The site on this DUF3343 domain-containing protein from Anaerococcus poses a mixed chemical problem: hydrophobic side chains lie among hydroxyl groups, acidic residues and exposed loop backbone. A binder, here a helical miniprotein of 75 residues, has to cover greasy surface while accommodating its polar neighbours.

Target sequence: MKGGFMNVVVGFDTTSEAILTEEFFKEKDLKGELIPIPDELGAGCGLCYKFFTDNEEEIRKIMEENELSFSIIKVMEV

Starting binder: DREVEEIIEKVENALKKLEIKLRRKGQEKFFEFLQRDFNDFVEEIRNAPSYEERSFWIKLLKLYHKVLLRLLKSQ

Co-folded model of the target and the binder:
């Protein structure tokens, strides 16, 4: 069970934000998936979006440039 | 409206199945989030001020249903 990878995880205030994020990224080169919120992430909804990269600055920029709302973005092992 | 009632029924059924599985795994807090999120979708549909906003929320609820089905498959 070991993962040595750090991933960007985005938490949301609402599930609609999470769904819209998945819809935006599902046809992009940047891989990701919806996951249940990890215990240590205090977001307002039970779903988060996990990116298979540790480049937080890249993800934040893309999301902000495309007006994708989120409540927290963090690099963590999931 | 029949379309809305049909998708609500489908999501309710998926949530009922998820409740059983998630409670057995000790993940009842996650289920409570899913239930609250569904209730919020229904409220947005009910309170939508225009046909366009109502259609948007119905589309999102249908996408939410697909997410719930994927969660069921992974349980």
């Amino acid at each position: 069970m070991k993962g040595g990878f750090m991933n960007v995880v985005v938490g949301f205030d609402t599930t609609s934000e999470a769904i819209l994020t998945e819809e935006f990224f599902k046809e992009k080169d940047l891989k990701g998936e919806l996951i249940p919120i990890p215990d240590e992430l205090g977001a307002g909804c039970g779903l988060c979006y996990k990116f298979f990269t540790d480049n937080e600055e890249e993800i934040r920029k893309i999301m902000e440039e495309n007006e994708l709302s989120f409540s927290i973005i963090k690099v963590m092992e999931v | 409206d029949r379309e809305v009632e049909e998708i609500i029924e489908k999501v309710e059924n998926a949530l009922k199945k998820l409740e059983i599985k998630l409670r057995r795994k000790g993940q009842e807090k996650f289920f409570e989030f899913l239930q609250r999120d569904f209730n919020d979708f229904v409220e947005e549909i009910r309170n939508a001020p225009s046909y366009e906003e109502r259609s948007f929320w119905i589309k999102l609820l249908k996408l939410y249903h697909k997410v719930l089905l994927r969660l069921l498959k992974s349980q």

Nothing here is measured; all structures and outcomes are computed predictions. Each candidate is made from the incumbent, the best design so far.

## Candidate 1: Phe41Tyr

Binder Phe41, in helix 2, rests against target Thr15, Ser16 and Ile19. Is binding tighter, looser or the same with Phe41Tyr?

Looser, by prediction, so the starting design stays. Tyrosine hydrogen-bonds to the Ser16 backbone but leaves Thr15 and Ile19, while binder Leu60 picks up Ile19. The new bond probably does not repay the lost packing.

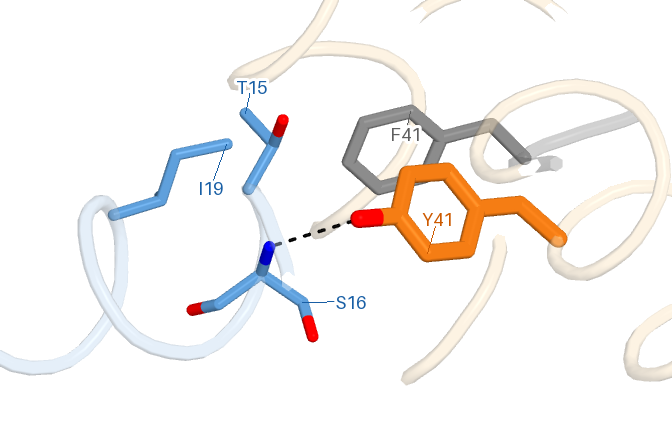
Phe41Tyr beside target Thr15, Ser16 and Ile19, with the old side chain gray, the new one orange and target residues blue. Throughout, dashed lines are the polar contacts of just the one model drawn; the discussion ignores those that don't recur across predictions.

## Candidate 2: Phe41Glu and Leu63Glu

Binder Leu63, in helix 3, touches target Glu23 and shares Ile19 with Phe41. With Phe41Glu and Leu63Glu, would binding remain the same?

No, it is predicted to fall sharply, and no reliable binding arrangement emerges. Two carboxylates probably suit this greasy, partly acidic patch poorly, though their effects cannot be separated.

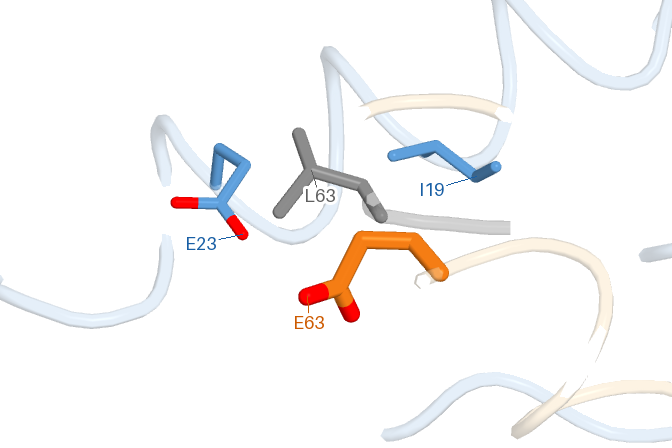
Leu63Glu with target Ile19 and Glu23.

## Candidate 3: Asp37Tyr

Binder Asp37, in helix 2, lies against target Thr15 and hydrogen-bonds to it. Is binding gained or reduced with Asp37Tyr?

Predicted binding is greatly reduced, and the binder cannot be placed with confidence. The ring may be too bulky for this spot.

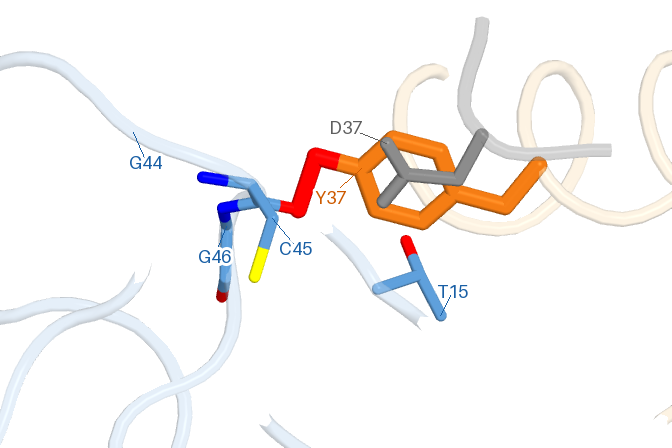
Asp37Tyr with target Thr15, Gly44, Cys45 and Gly46.

## Candidate 4: Arg36Lys

Binder Arg36, in helix 2, hydrogen-bonds to the backbone of target Gly44. What is the expected effect of Arg36Lys?

Essentially none is expected, and the incumbent stays. Lysine keeps the charge but makes no lasting contact, suggesting that the bond contributes little.

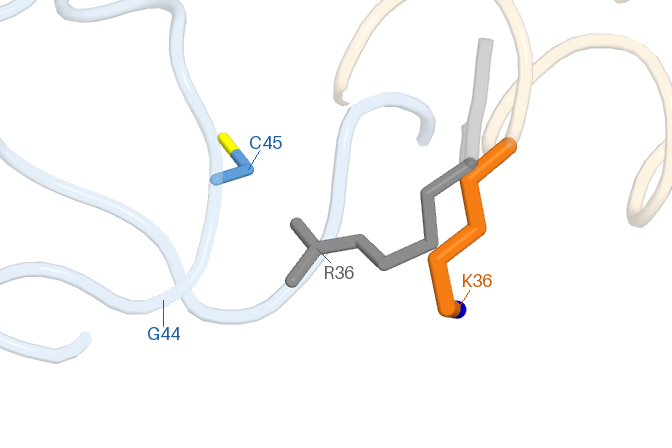
Arg36Lys with target Gly44 and Cys45.

## Candidate 5: Phe30Val and Leu60Gly

Binder Phe30, in helix 2, covers target Pro36, Gly46 and Leu47, while Leu60, in helix 3, meets target Leu20. Would skipping Phe30Val with Leu60Gly mean missing a better binder?

No, predicted binding declines. Valine only grazes target Ile37 and Asp39, and glycine target Ile19. The binder shifts, gaining contacts with target Ile37, Gly46 and Leu47 but losing some with Ser16 and Ile19. Lost hydrophobic bulk at either position could be responsible.

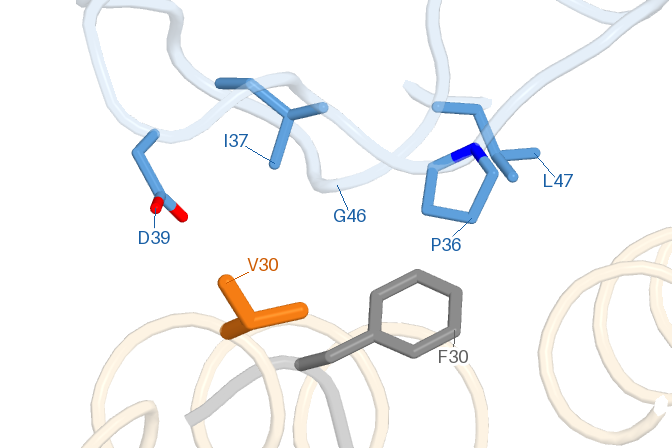
Phe30Val with target Pro36, Ile37, Asp39, Gly46 and Leu47.

## Candidate 6: Arg36Glu

Arg36Glu reverses the charge of the binder residue that reaches target Gly44. If this were the only difference, would binding remain the same?

Yes, roughly, in the prediction, and the edit is not kept. Glutamate finds no steady partner, again suggesting that the backbone bond is dispensable.

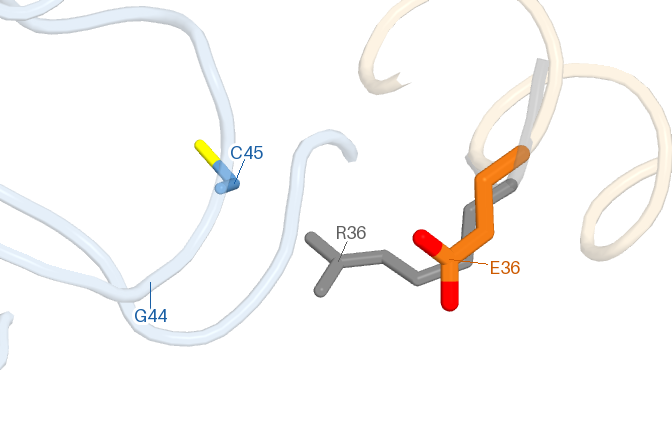
Arg36Glu with target Gly44 and Cys45.

## Candidate 7: Leu60Ala

Leu60Ala shortens the binder side chain lying against target Leu20. Is binding gained or reduced?

Modelled binding is much reduced, with no dependable placement on the target. Leucine's reach probably matters, although the contacts do not explain why the earlier pair containing glycine suffers less.

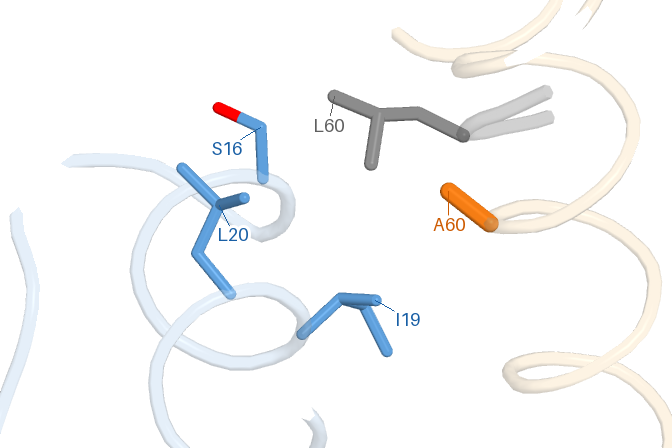
Leu60Ala with target Ser16, Ile19 and Leu20.

## Candidate 8: Phe33Asp

Binder Phe33, in helix 2, leans on target Cys45 and Gly46. What effect should we expect from Phe33Asp?

It is expected to enhance binding, and this becomes the incumbent. Aspartate just brushes Gly46, and binder Phe41 loses target Ser16, so the contacts do not explain the gain. A small polar group may suit the exposed loop better than a ring.

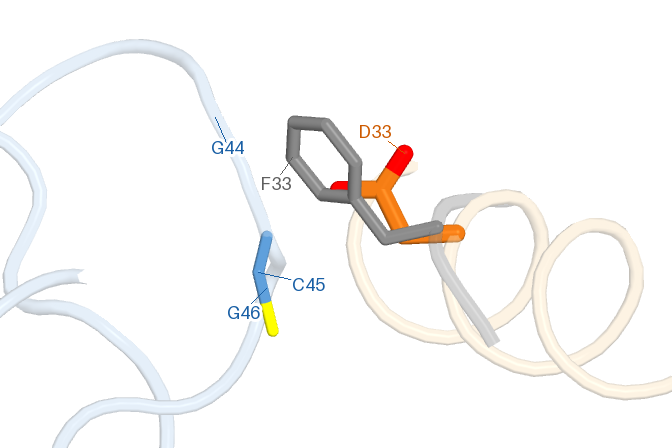
Phe33Asp with target Gly44, Cys45 and Gly46.

## Candidate 9: Lys59Tyr

Binder Lys59, in helix 3, has no stable contact with the target. Does Lys59Tyr make binding tighter, looser or the same?

Looser, as modelled. Tyrosine hydrogen-bonds to target Glu23, but binder Leu60 loses a contact with target Ser16. That loss, or removing a positive charge near an acidic surface, may outweigh the bond.

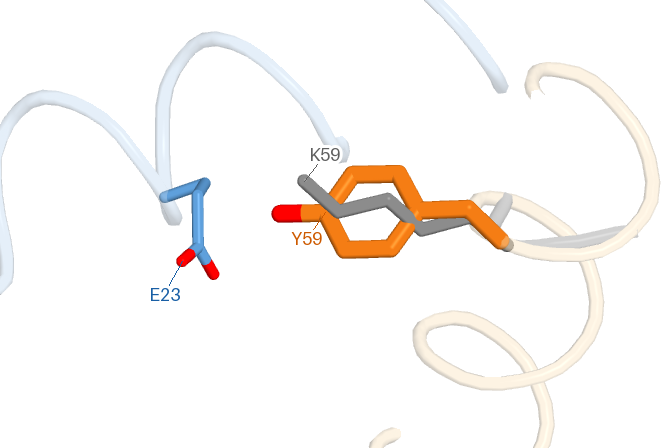
Lys59Tyr with target Glu23.

## Candidate 10: Asp37Asn and Asn39Glu

In binder helix 2, Asp37 bonds to target Thr15, while Asn39 has no steady target partner. Would binding stay the same with Asp37Asn and Asn39Glu?

No, it is predicted to decrease. Asn37 keeps the Thr15 contacts and adds a hydrogen bond to the target's Cys45 backbone, while Glu39 remains unengaged. The contacts do not account for the decline, and neither edit can be singled out.

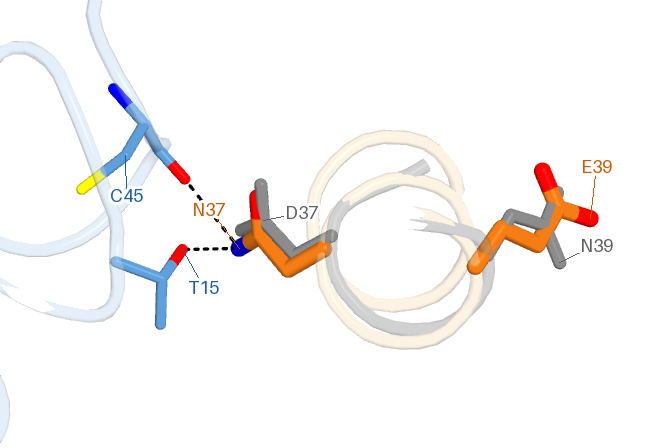
Asp37Asn and Asn39Glu with target Thr15 and Cys45.

## Candidate 11: Phe41Ile

The incumbent's Phe41 touches target Thr15 and Ile19. Is binding gained or reduced with Phe41Ile?

Sharply reduced, by prediction. Isoleucine makes no sustained contact, though binder Leu60 gains Ile19. Hydrophobicity alone seems insufficient without the reach and flat shape of the ring.

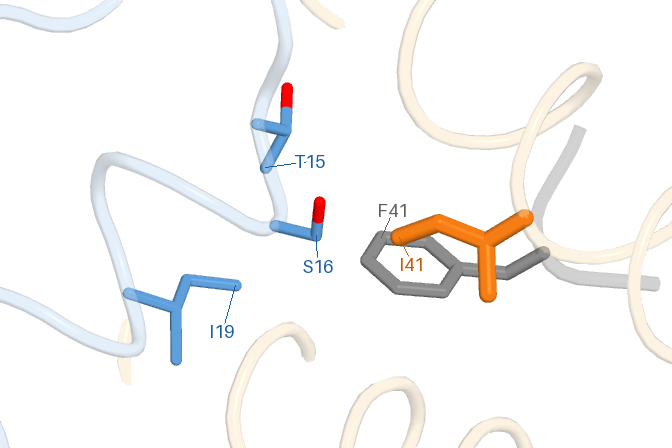
Phe41Ile with target Thr15, Ser16 and Ile19.

## Candidate 12: Arg70Asn

Binder Arg70, in helix 3, forms a salt bridge with target Glu22. What is the expected effect of Arg70Asn?

It is expected to diminish binding. The bridge disappears, and binder Trp57 also loses target Ser16. Short, neutral asparagine probably cannot replace a long cation opposite this carboxylate.

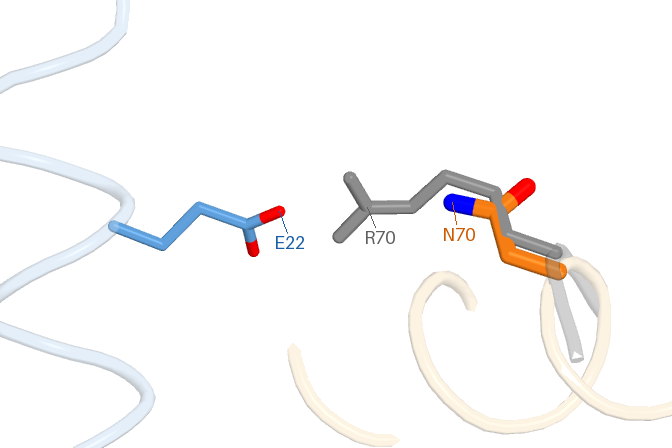
Arg70Asn with target Glu22.

## Candidate 13: Phe30Glu

Phe30Glu replaces the binder ring covering target Pro36, Gly46 and Leu47. What is the verdict: tighter, looser or the same?

Far looser, as computed. Glutamate retains only Pro36 and sits near target Asp39, so charge repulsion probably compounds the lost packing. New contacts from binder Leu34 to target Leu47 and binder Leu71 to target Pro36 do not compensate.

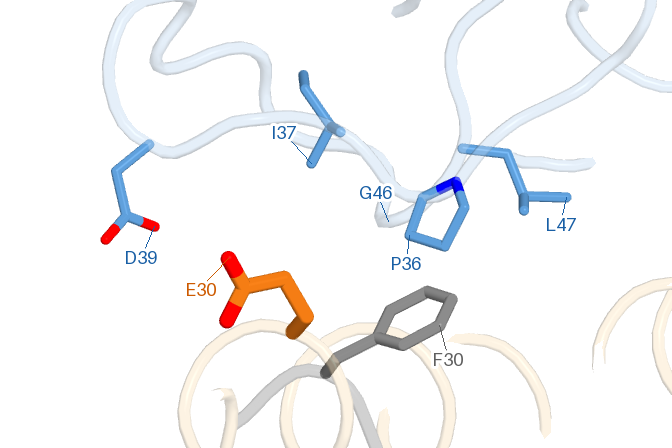
Phe30Glu with target Pro36, Ile37, Asp39, Gly46 and Leu47.

## Candidate 14: Asp37Ser

Binder Asp37 still touches and hydrogen-bonds to target Thr15. If Asp37Ser were the only difference, would binding remain the same?

No, it is predicted to increase, and the edit joins Phe33Asp in the incumbent. Serine preserves both interactions, and binder Phe41 regains target Ser16. A smaller hydrogen-bonding group may let the helix settle better, which also fits the results with tyrosine and asparagine.

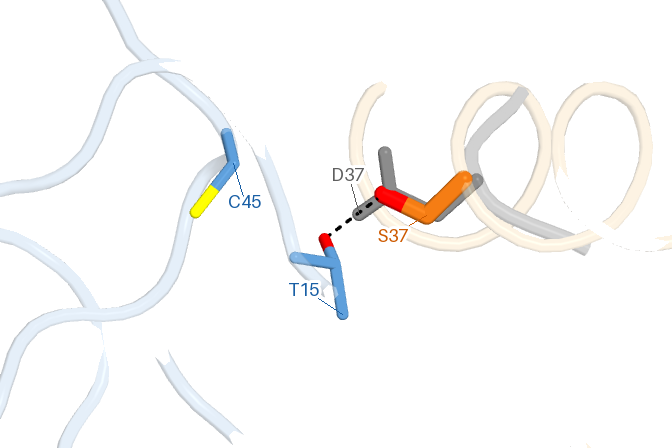
Asp37Ser with target Thr15 and Cys45.

## Candidate 15: Gln27Glu and Leu71Phe

Binder Gln27, in a loop, makes no lasting target contact, and Leu71, in helix 3, only skims target Leu47. Is binding gained or reduced with Gln27Glu and Leu71Phe?

Gained, in the prediction, and both edits are carried forward. Phe71 lies against target Ile35, Pro36 and Leu47, Glu27 stays unengaged, and binder Phe30 loses target Gly46. Fuller hydrophobic coverage is a plausible reason, but neither edit is tested alone.

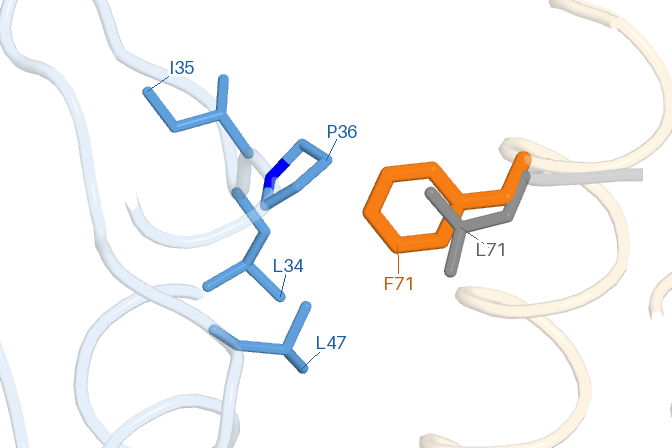
Leu71Phe with target Leu34, Ile35, Pro36 and Leu47.

## Candidate 16: Asn39Glu and Leu60Phe

Binder Asn39 has no regular target contact, while Leu60 now meets target Ser16 and Leu20. What should we expect from Asn39Glu with Leu60Phe?

Binding is expected to weaken greatly. Phe60 keeps both contacts and adds target Ile19, and Glu39 finds no partner. The ring may crowd the interface, though this pair alone cannot assign the blame.

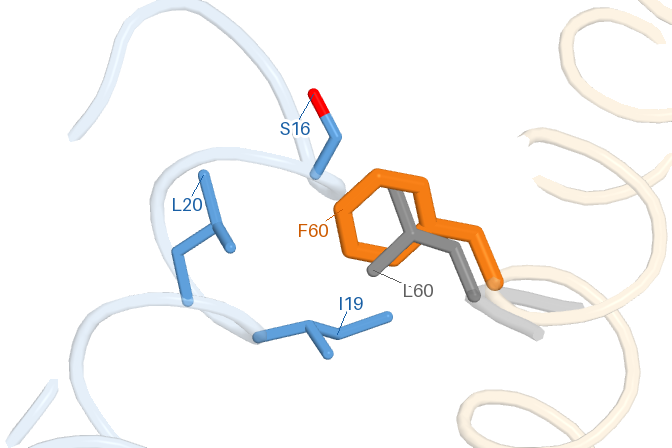
Leu60Phe with target Ser16, Ile19 and Leu20.

## Candidate 17: Leu60Phe

Here only the binder leucine facing target Ser16 and Leu20 changes. Would skipping Leu60Phe mean missing a better binder?

No, predicted binding declines steeply even without Asn39Glu. Phenylalanine touches the same residues as leucine, so the likely trouble is its size or shape.

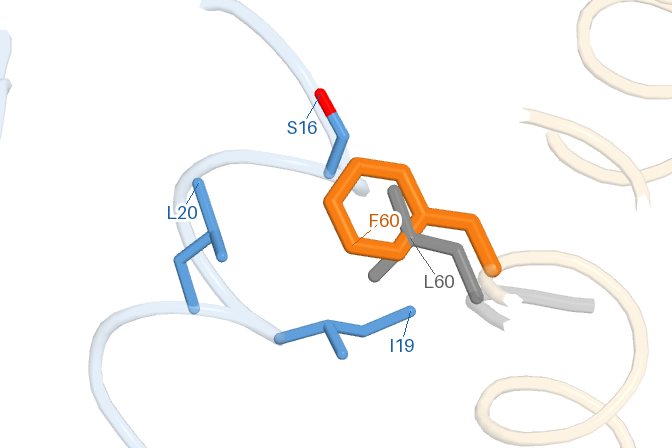
Leu60Phe alone, with target Ser16, Ile19 and Leu20.

## The resulting design

The best design is candidate 15, which carries Gln27Glu, Phe33Asp, Asp37Ser and Leu71Phe. It is predicted to bind far better than the start, with a confidently modelled interface.

Final binder: DREVEEIIEKVENALKKLEIKLRRKGEEKFFEDLQRSFNDFVEEIRNAPSYEERSFWIKLLKLYHKVLLRFLKSQ

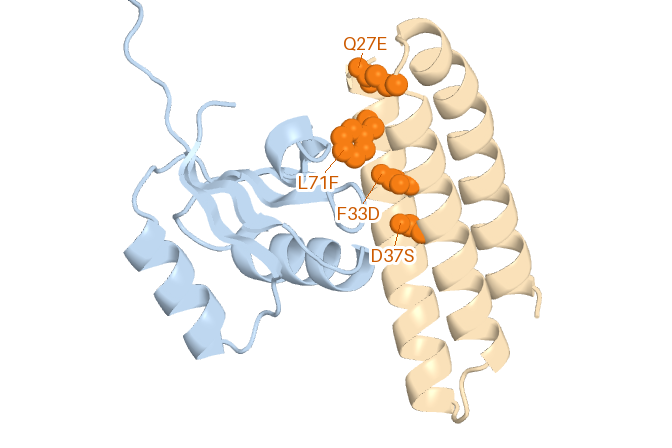
The final complex, with the target pale blue, the binder pale orange and side chains that differ from the start as orange spheres.

## What this target wants

Against the target helix bearing Thr15, Ser16, Ile19 and Leu20, the predictions favor closely fitted binder side chains: phenylalanine at 41, leucine at 60 and a small, hydrogen-bonding serine at 37. Binder Phe56, Trp57, Leu63 and Tyr64 complete this face, though none is tested individually.

Over target Pro36 and Leu47, they favor large hydrophobic groups, namely binder Phe30 and probably Phe71, with Val67 covering target Leu34 nearby. They also prefer binder Arg70 opposite target Glu22, and aspartate over phenylalanine at binder position 33 beside the target loop. Binder position 36 tolerates either charge.

The predictions argue against an acid at binder position 30, a bulky ring at 37, tyrosine or isoleucine at 41, and shrinking or enlarging Leu60. They also caution against trading packing for an extra hydrogen bond, as tyrosine does at both 41 and 59.